Mutating a nanobody against ribosomal protein bS20

A phenylalanine, the only large aromatic side chain in a site rich in arginine and lysine, marks this mostly helical surface of small ribosomal subunit protein bS20 from unclassified Candidatus Omnitrophota.

Target sequence: MPNKKSAIKRMRRDQKKHEQNQAVLSELHTRFKKLVVLSESKGQGLGDEARFLISKLDKAVSQGVVPHGRADRKKSRIAKLIAKK

Starting nanobody: QVQLVESGGGLVQAGDSLRVSCAGSGFIFRRYELGWFRQAPGKEREFVASIEDPDDIRYADSVRGRFTISRDNAESMMYLQMNSLKPEDTAVYYCAAEEITKISRSEEGPFDYWGQGTQVTVSS

This is the structural model for those sequences.
Amino acid sequence: MPNKKSAIKRMRRDQKKHEQNQAVLSELHTRFKKLVVLSESKGQGLGDEARFLISKLDKAVSQGVVPHGRADRKKSRIAKLIAKK
Amino acid sequence: QVQLVESGGGLVQAGDSLRVSCAGSGFIFRRYELGWFRQAPGKEREFVASIEDPDDIRYADSVRGRFTISRDNAESMMYLQMNSLKPEDTAVYYCAAEEITKISRSEEGPFDYWGQGTQVTVSS
Repeated sequence: MPNKKSAIKRMRRDQKKHEQNQAVLSELHTRFKKLVVLSESKGQGLGDEARFLISKLDKAVSQGVVPHGRADRKKSRIAKLIAKK
Repeated sequence: QVQLVESGGGLVQAGDSLRVSCAGSGFIFRRYELGWFRQAPGKEREFVASIEDPDDIRYADSVRGRFTISRDNAESMMYLQMNSLKPEDTAVYYCAAEEITKISRSEEGPFDYWGQGTQVTVSS
């Protein structure tokens, strides 16, 4: 059986990882909302904001925070926002 | 407060068609991905169809070619046209919604908001 110190250390690492994952998801959400506002208002910098969000999505996939298929669907939505229109 | 209300369920015979509807209120309808899920007795809730916009529609393999999802943002309505119904389609059908800008880590029921469901029963 692992000793008490090892079990406590694993618990703290797991909690920290969860908090980091939630921070990544929260930033993605905030950035995506900004992108939608820019798209609806025809604001400047739409393309740059979209490229930044896609980069963050790709990093989140490589970190195992976001499933690849879900990221692909959201990237398709982002592409439509910047191609409009 | 986000609210989703399904309607249009009922009892039909195999081979019949039925249209179920979902009315949304308390949110900006066009900013949400919408979906249909179903749950048969004794089974887990399963995905049926989803729609973000006319170019981003998904169907479960079991319903592809028979069911058509659509939405009317002006009326805050989503629809599921169910053709060639089979007894296996018998279930409670749920309307679901989630912000299109939200990127969820969960793979089990990613949608945040759900209606109460409407019963669809297909007799042989």

However plausible, the structures and binding effects described here are computed, not measured.

At the start, the binder's CDR3 loop lays Thr101 and Ile103 against target Phe32, while Glu52 and Asp53 of its CDR2 pair with basic target residues. Each design is made from and compared with the template, meaning the best design so far, initially the starting nanobody.

1. What does K102E, a charge reversal in CDR3, do? Prediction: It is computed to be strongly unfavorable. Binder Lys102 rests against target His29, whereas the glutamate variant cannot be placed on the target with confidence. The shorter, acidic side chain may be a poor substitute in that contact, but there is no reliable structure to confirm this.

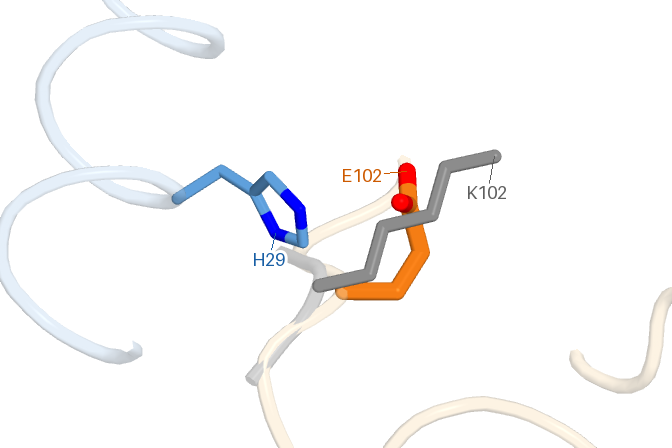
K102E beside target His29, with the old side chain gray, the new one orange and the target blue. Dashes in these pictures mark polar contacts in a single prediction; the text goes by what most predictions agree on, which may be fewer bonds.

2. How does E98L in CDR3 fare? Prediction: The mutation is computed to be neutral and is not kept. Binder Glu98 has no lasting contact, and leucine only grazes target Arg70. Binder Glu33 gains a salt bridge to Arg70, but hydrogen bonds from binder Glu99 to target His29 and from the binder's Ser106 backbone to Arg70 disappear. Gains and losses may cancel.

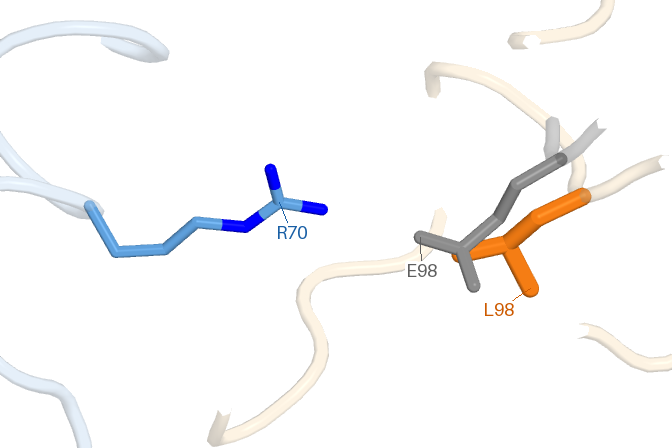
E98L shown with target Arg70.

3. Does R31K, exchanging basic residues in CDR1, matter? Prediction: Its computed effect is negligible, so the template stays. Lysine preserves the positive charge and the salt bridge with target Glu40. Binder Glu33 and Glu98 gain salt bridges to target Arg70, while binder Ser106 loses its backbone hydrogen bond there, with no evident net benefit.

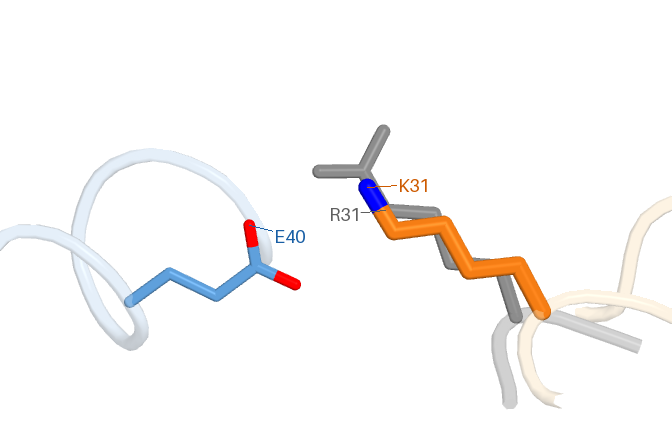
R31K shown with target Glu40.

4. What follows from R105S+P110D in CDR3? Prediction: The pair is computed to be favorable, and this design becomes the template. Binder Arg105 lies against target Val65 and hydrogen-bonds to the backbone of Gly64 and Val65; serine merely brushes target Leu25, Val65 and Pro67. Binder position 110 makes no lasting contact either way. Elsewhere, binder Glu33 gains a salt bridge to target Arg70, and binder Glu107 hydrogen-bonds to the backbone of target Gly69 and, through its own backbone, to target Arg73. The binder's Ser106 bond to Arg70 is lost. The loop may settle into a better arrangement, though neither mutation can be credited alone.

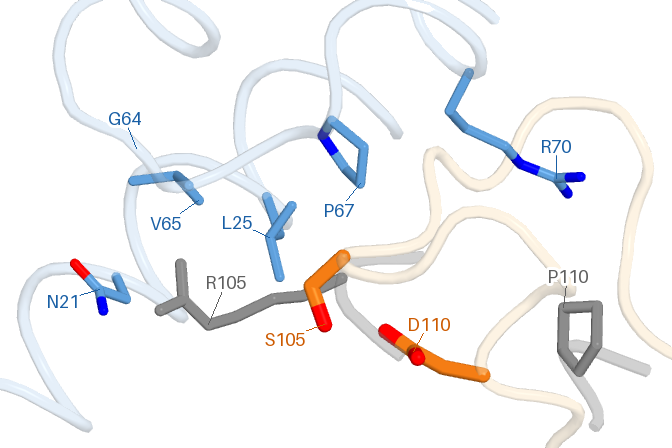
R105S+P110D with target Asn21, Leu25, Gly64, Val65, Pro67 and Arg70.

5. What does R31K do on this template? Prediction: Here it is computed to be favorable, and it is carried forward. Neither arginine nor lysine holds a contact with the target in these models, although binder Glu98 gains a salt bridge to target Arg70. Any benefit appears indirect, and the contacts do not fully explain it, since the same bridge appears in the neutral design 3.

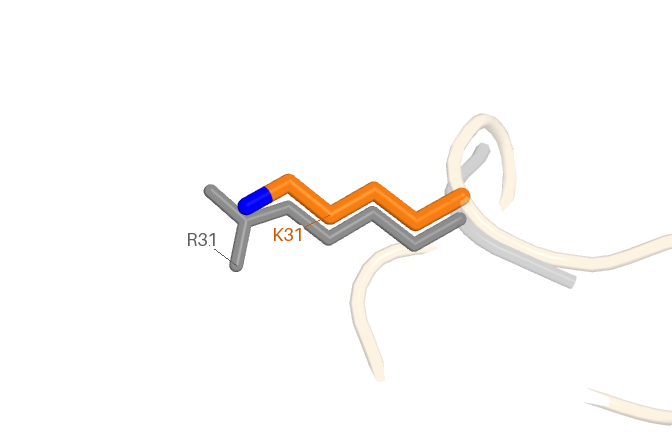
R31K, with no target residue near enough to draw.

6. How does CDR3 respond to S104G+G109D? Prediction: The combination is computed to be strongly unfavorable. At binder position 104, serine and glycine alike skim target Leu25, Val66, Pro67 and Arg70. Binder Gly109 grazes Arg70, while aspartate finds no regular partner. The binder also loses the Glu33 bridge to Arg70 and the Glu107 hydrogen bond and packing with target Gly69. Adding one glycine and removing another may alter the loop's preferred shape, but the effects cannot be separated.

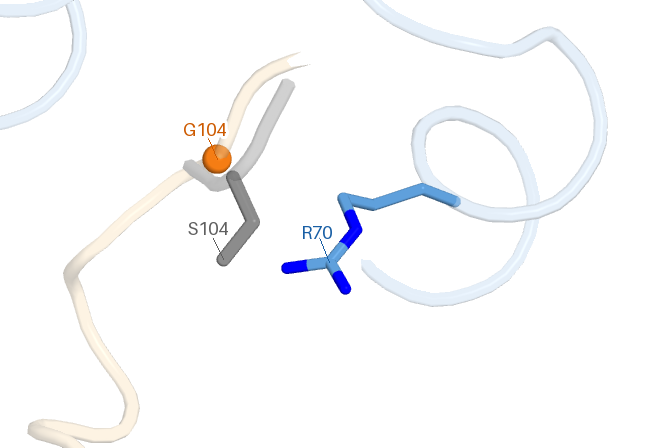
S104G shown with target Arg70.

7. What happens with E52I+K102F, which makes charged positions in CDR2 and CDR3 hydrophobic? Prediction: The computed result is highly unfavorable. In the template, binder Glu52 forms salt bridges with target Lys74 and Arg77 and lies against the latter, while binder Lys102 lightly touches target His29 and Lys74. The variant yields no trustworthy bound structure. Isoleucine cannot make those salt bridges, which is one plausible cause, although the bulky phenylalanine could also contribute.

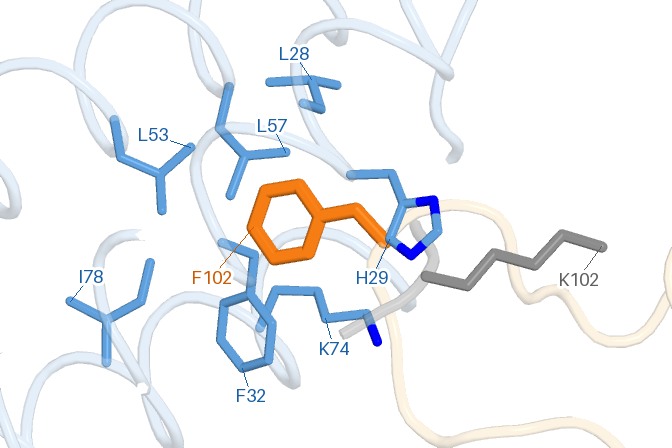
K102F with target Leu28, His29, Phe32, Leu53, Leu57, Lys74 and Ile78.

8. What is the effect of G109Y in CDR3? Prediction: This mutation is computed to be unfavorable. Where glycine brushes target Arg70, tyrosine leans on target Arg73. However, binder Glu33 loses its salt bridge to Arg70, and binder Glu107 loses its hydrogen bond to that residue's backbone. The ring seems to disturb polar contacts worth more than the packing it adds.

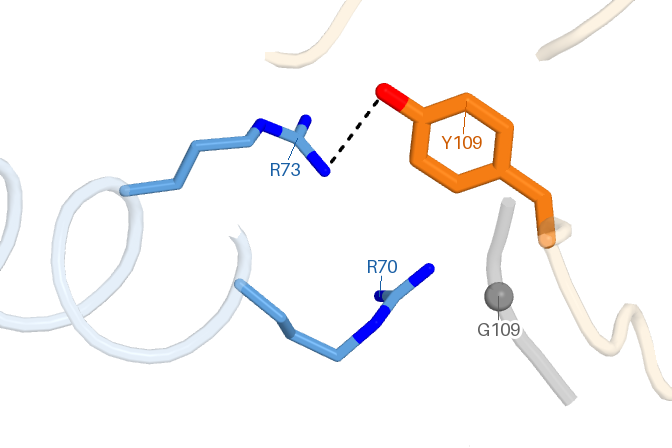
G109Y with target Arg70 and Arg73.

9. What does E98L do on the current template? Prediction: It is computed to be favorable and joins R105S+P110D+R31K in the template. Binder Glu98 gives up a salt bridge with target Arg70, which leucine hardly reaches, and binder Glu99 loses its hydrogen bond to target His29. In exchange, the backbone of binder Ser106 regains its bond to Arg70. With binder Glu33 already pairing with that arginine, another acid may be dispensable. In design 2 the same mutation costs the Ser106 bond, which may help explain the different outcomes.

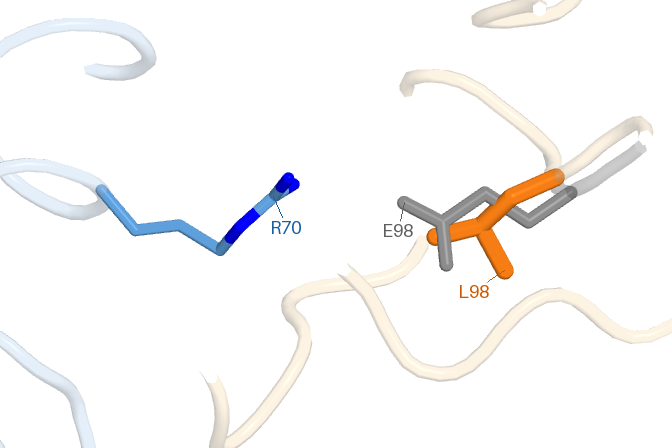
E98L shown with target Arg70.

10. How do the prolines of E33P+D55P, in CDR1 and CDR2, affect the design? Prediction: Together they are computed to be strongly unfavorable. Binder Glu33 pairs with target Arg70 in the template, and binder Asp55 with target Lys80; the variant has no dependable placement. Proline removes each charge and restricts the backbone, so lost salt bridges, distorted loops or both could be responsible.

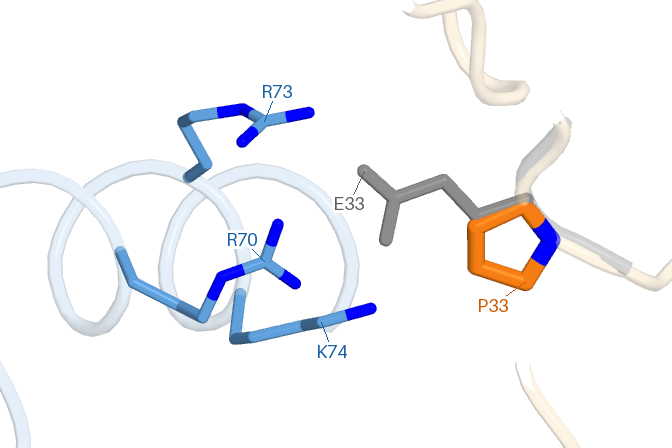
E33P laid onto the template's pose, with target Arg70, Arg73 and Lys74.

11. What comes of K31N+L34M in CDR1? Prediction: The design is computed to be level with the template and is not adopted. Binder Lys31 does form a salt bridge with target Glu40 in this template, and asparagine gives up the contact. Neither leucine nor methionine at binder position 34 engages the target consistently. The bridge seems to contribute little, unless methionine compensates indirectly.

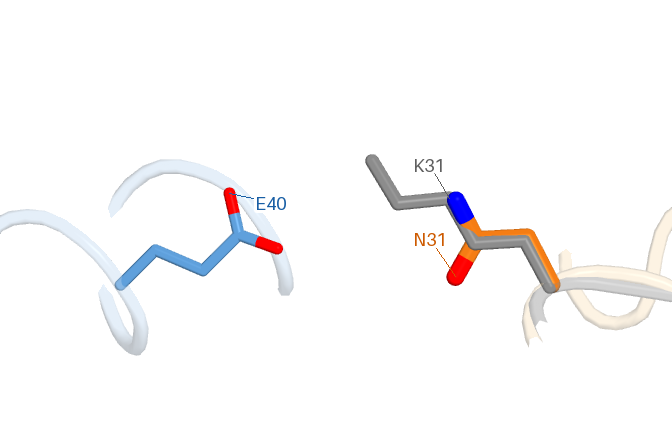
K31N shown with target Glu40.

12. How does S104K in CDR3 compare with the template? Prediction: Lysine is computed to be unfavorable. Binder Ser104 now sits snugly against target Arg70, whereas lysine makes only glancing contact with target Leu25, Val66, Pro67 and Arg70. A long, positive side chain probably suits this spot beside an arginine less well than a small, neutral one.

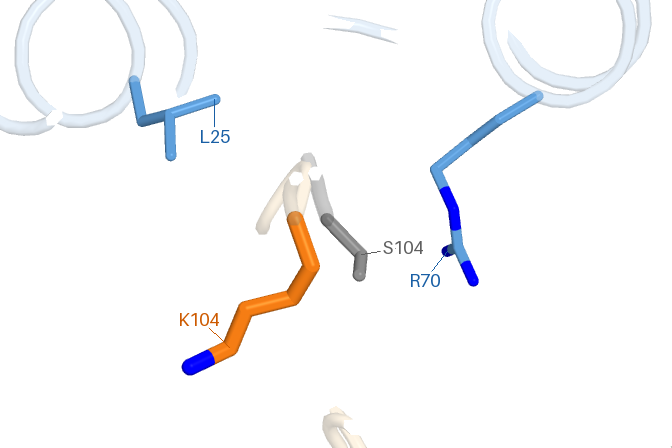
S104K with target Leu25 and Arg70.

13. What results from D55Q+I103W, in CDR2 and CDR3? Prediction: The pair is computed to be unfavorable by a wide margin. Glutamine reduces the salt bridge between binder Asp55 and target Lys80 to a faint touch. Binder Ile103 nestles among target Leu28, Phe32, Leu57, Val66 and Lys74. Tryptophan trades Val66 for target His29 and hydrogen-bonds to the Leu28 backbone, while the backbone of binder Thr101 gains a bond to His29. Despite these additions, the large ring may fit the hydrophobic pocket poorly, though this design does not isolate it.

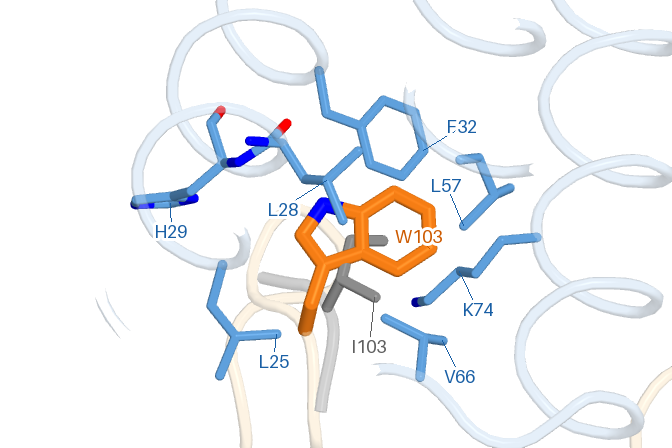
I103W with target Leu25, Leu28, His29, Phe32, Leu57, Val66 and Lys74.

14. Does T101V, replacing a hydroxyl with a methyl in CDR3, make a difference? Prediction: The exchange is computed to be neutral, and threonine stays. Both side chains lie against target Phe32 and Lys33. Their shared branched shape appears to matter more than the hydroxyl.

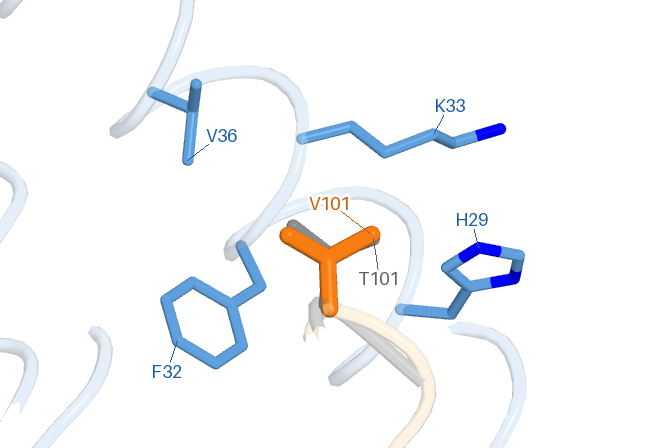
T101V with target His29, Phe32, Lys33 and Val36.

15. What does R58I do in CDR2? Prediction: Computed binding is essentially unchanged, so the template stands. Binder Arg58 lies against target Arg73, bringing positive charges close together. Isoleucine keeps the packing and removes the charge. The repulsion may be weak to begin with, perhaps because nearby binder acids offset it.

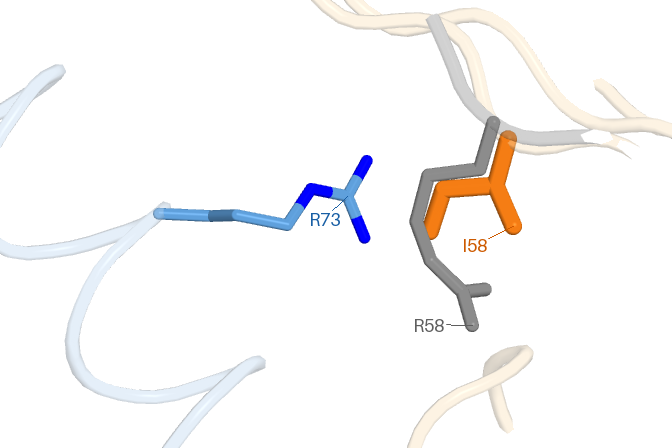
R58I shown with target Arg73.

16. How does D55G in CDR2 turn out? Prediction: It is computed to be neutral and is not retained. The salt bridge from binder Asp55 to target Lys80 vanishes, and glycine supplies nothing in its place. That bridge therefore seems expendable, pointing toward E33P and I103W as the likelier problems in designs 10 and 13, although proline or glutamine at binder position 55 could carry its own cost.

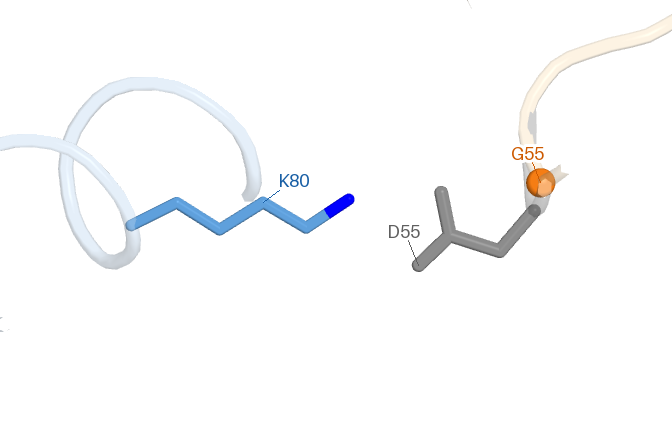
D55G shown with target Lys80.

17. What about E52Y in the same loop? Prediction: The computed effect is unfavorable. Tyrosine still rests on target Arg77 but cannot reproduce the salt bridges of binder Glu52 with target Lys74 and Arg77. A new backbone hydrogen bond from binder Lys102 to Lys74 apparently does not compensate. Negative charge seems valuable here, consistent with design 7.

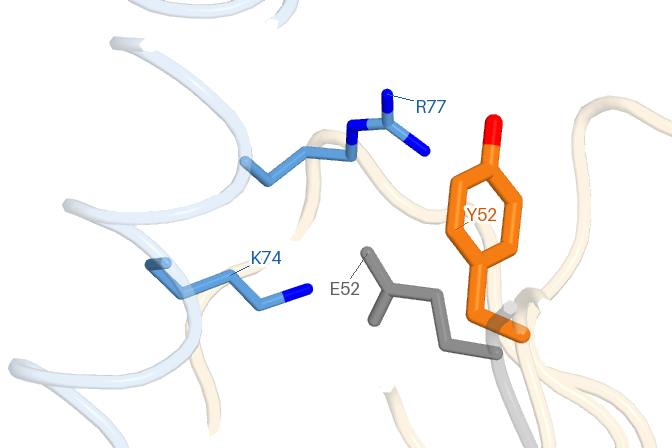
E52Y with target Lys74 and Arg77.

18. What is the consequence of I100V in CDR3? Prediction: Valine is computed to be about equivalent, and isoleucine remains. Either residue lies against target Arg77 and hydrogen-bonds through its backbone to target Lys74. Neither contact appears to need isoleucine's extra carbon.

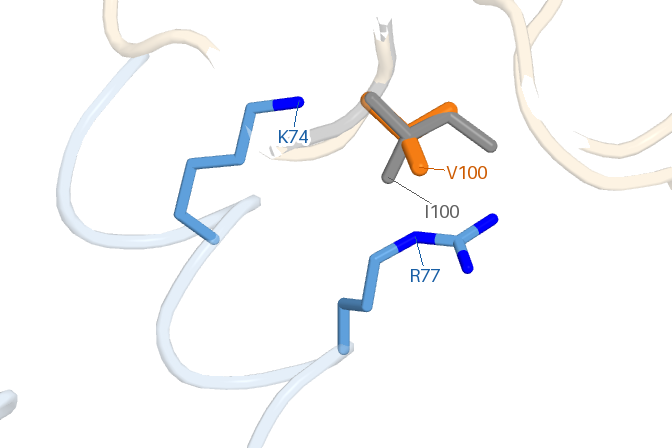
I100V with target Lys74 and Arg77.

The best overall is design 9, carrying R31K+E98L+R105S+P110D. It is computed to be far more favorable than the starting nanobody, and its interface is modelled with confidence.

Final sequence: QVQLVESGGGLVQAGDSLRVSCAGSGFIFRKYELGWFRQAPGKEREFVASIEDPDDIRYADSVRGRFTISRDNAESMMYLQMNSLKPEDTAVYYCAALEITKISSSEEGDFDYWGQGTQVTVSS

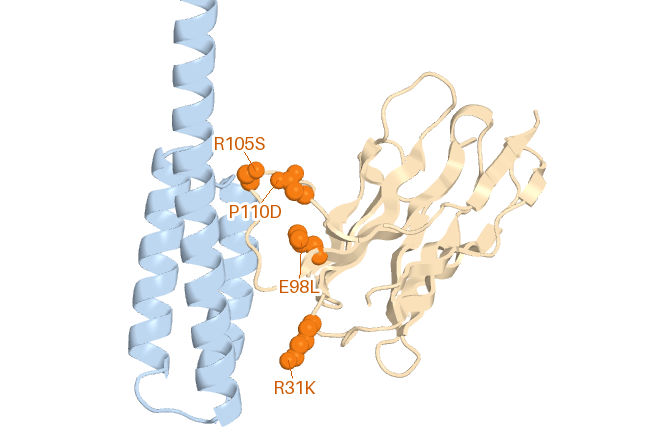
The final complex, with the target pale blue, the binder pale orange and side chains that differ from the start as orange spheres.

Against this target, the predictions favor a compact hydrophobic anchor supported by well-placed acids. Binder Ile103 occupies the pocket around target Phe32, with a small branched residue, threonine or valine, alongside at position 101. Binder Glu33 pairs with target Arg70, and binder Glu52 with target Lys74 and Arg77. Binder Asp53 and Asp56 also form salt bridges, to target Arg77 and Arg73 respectively, though neither is tested by mutation.

In the binder's CDR3, the predictions favor lysine at 102, serine at 104 and glycine at 109, with Ser106 and Glu107 hydrogen-bonding around target Gly69 and Arg70. Ser105 and Asp110 help as a pair, while the benefits of Leu98 and of Lys31 in CDR1 depend on the surrounding sequence. Binder positions 55, 58 and 100 tolerate glycine, isoleucine and valine respectively.

The predictions argue against glutamate at binder position 102, lysine at 104, tyrosine at 109 and removal of the acid at 52. On the weaker evidence of paired mutations, they also discourage tryptophan at 103 and proline at 33. Although the site is basic, the placement of each acid appears to matter more than the binder's total negative charge.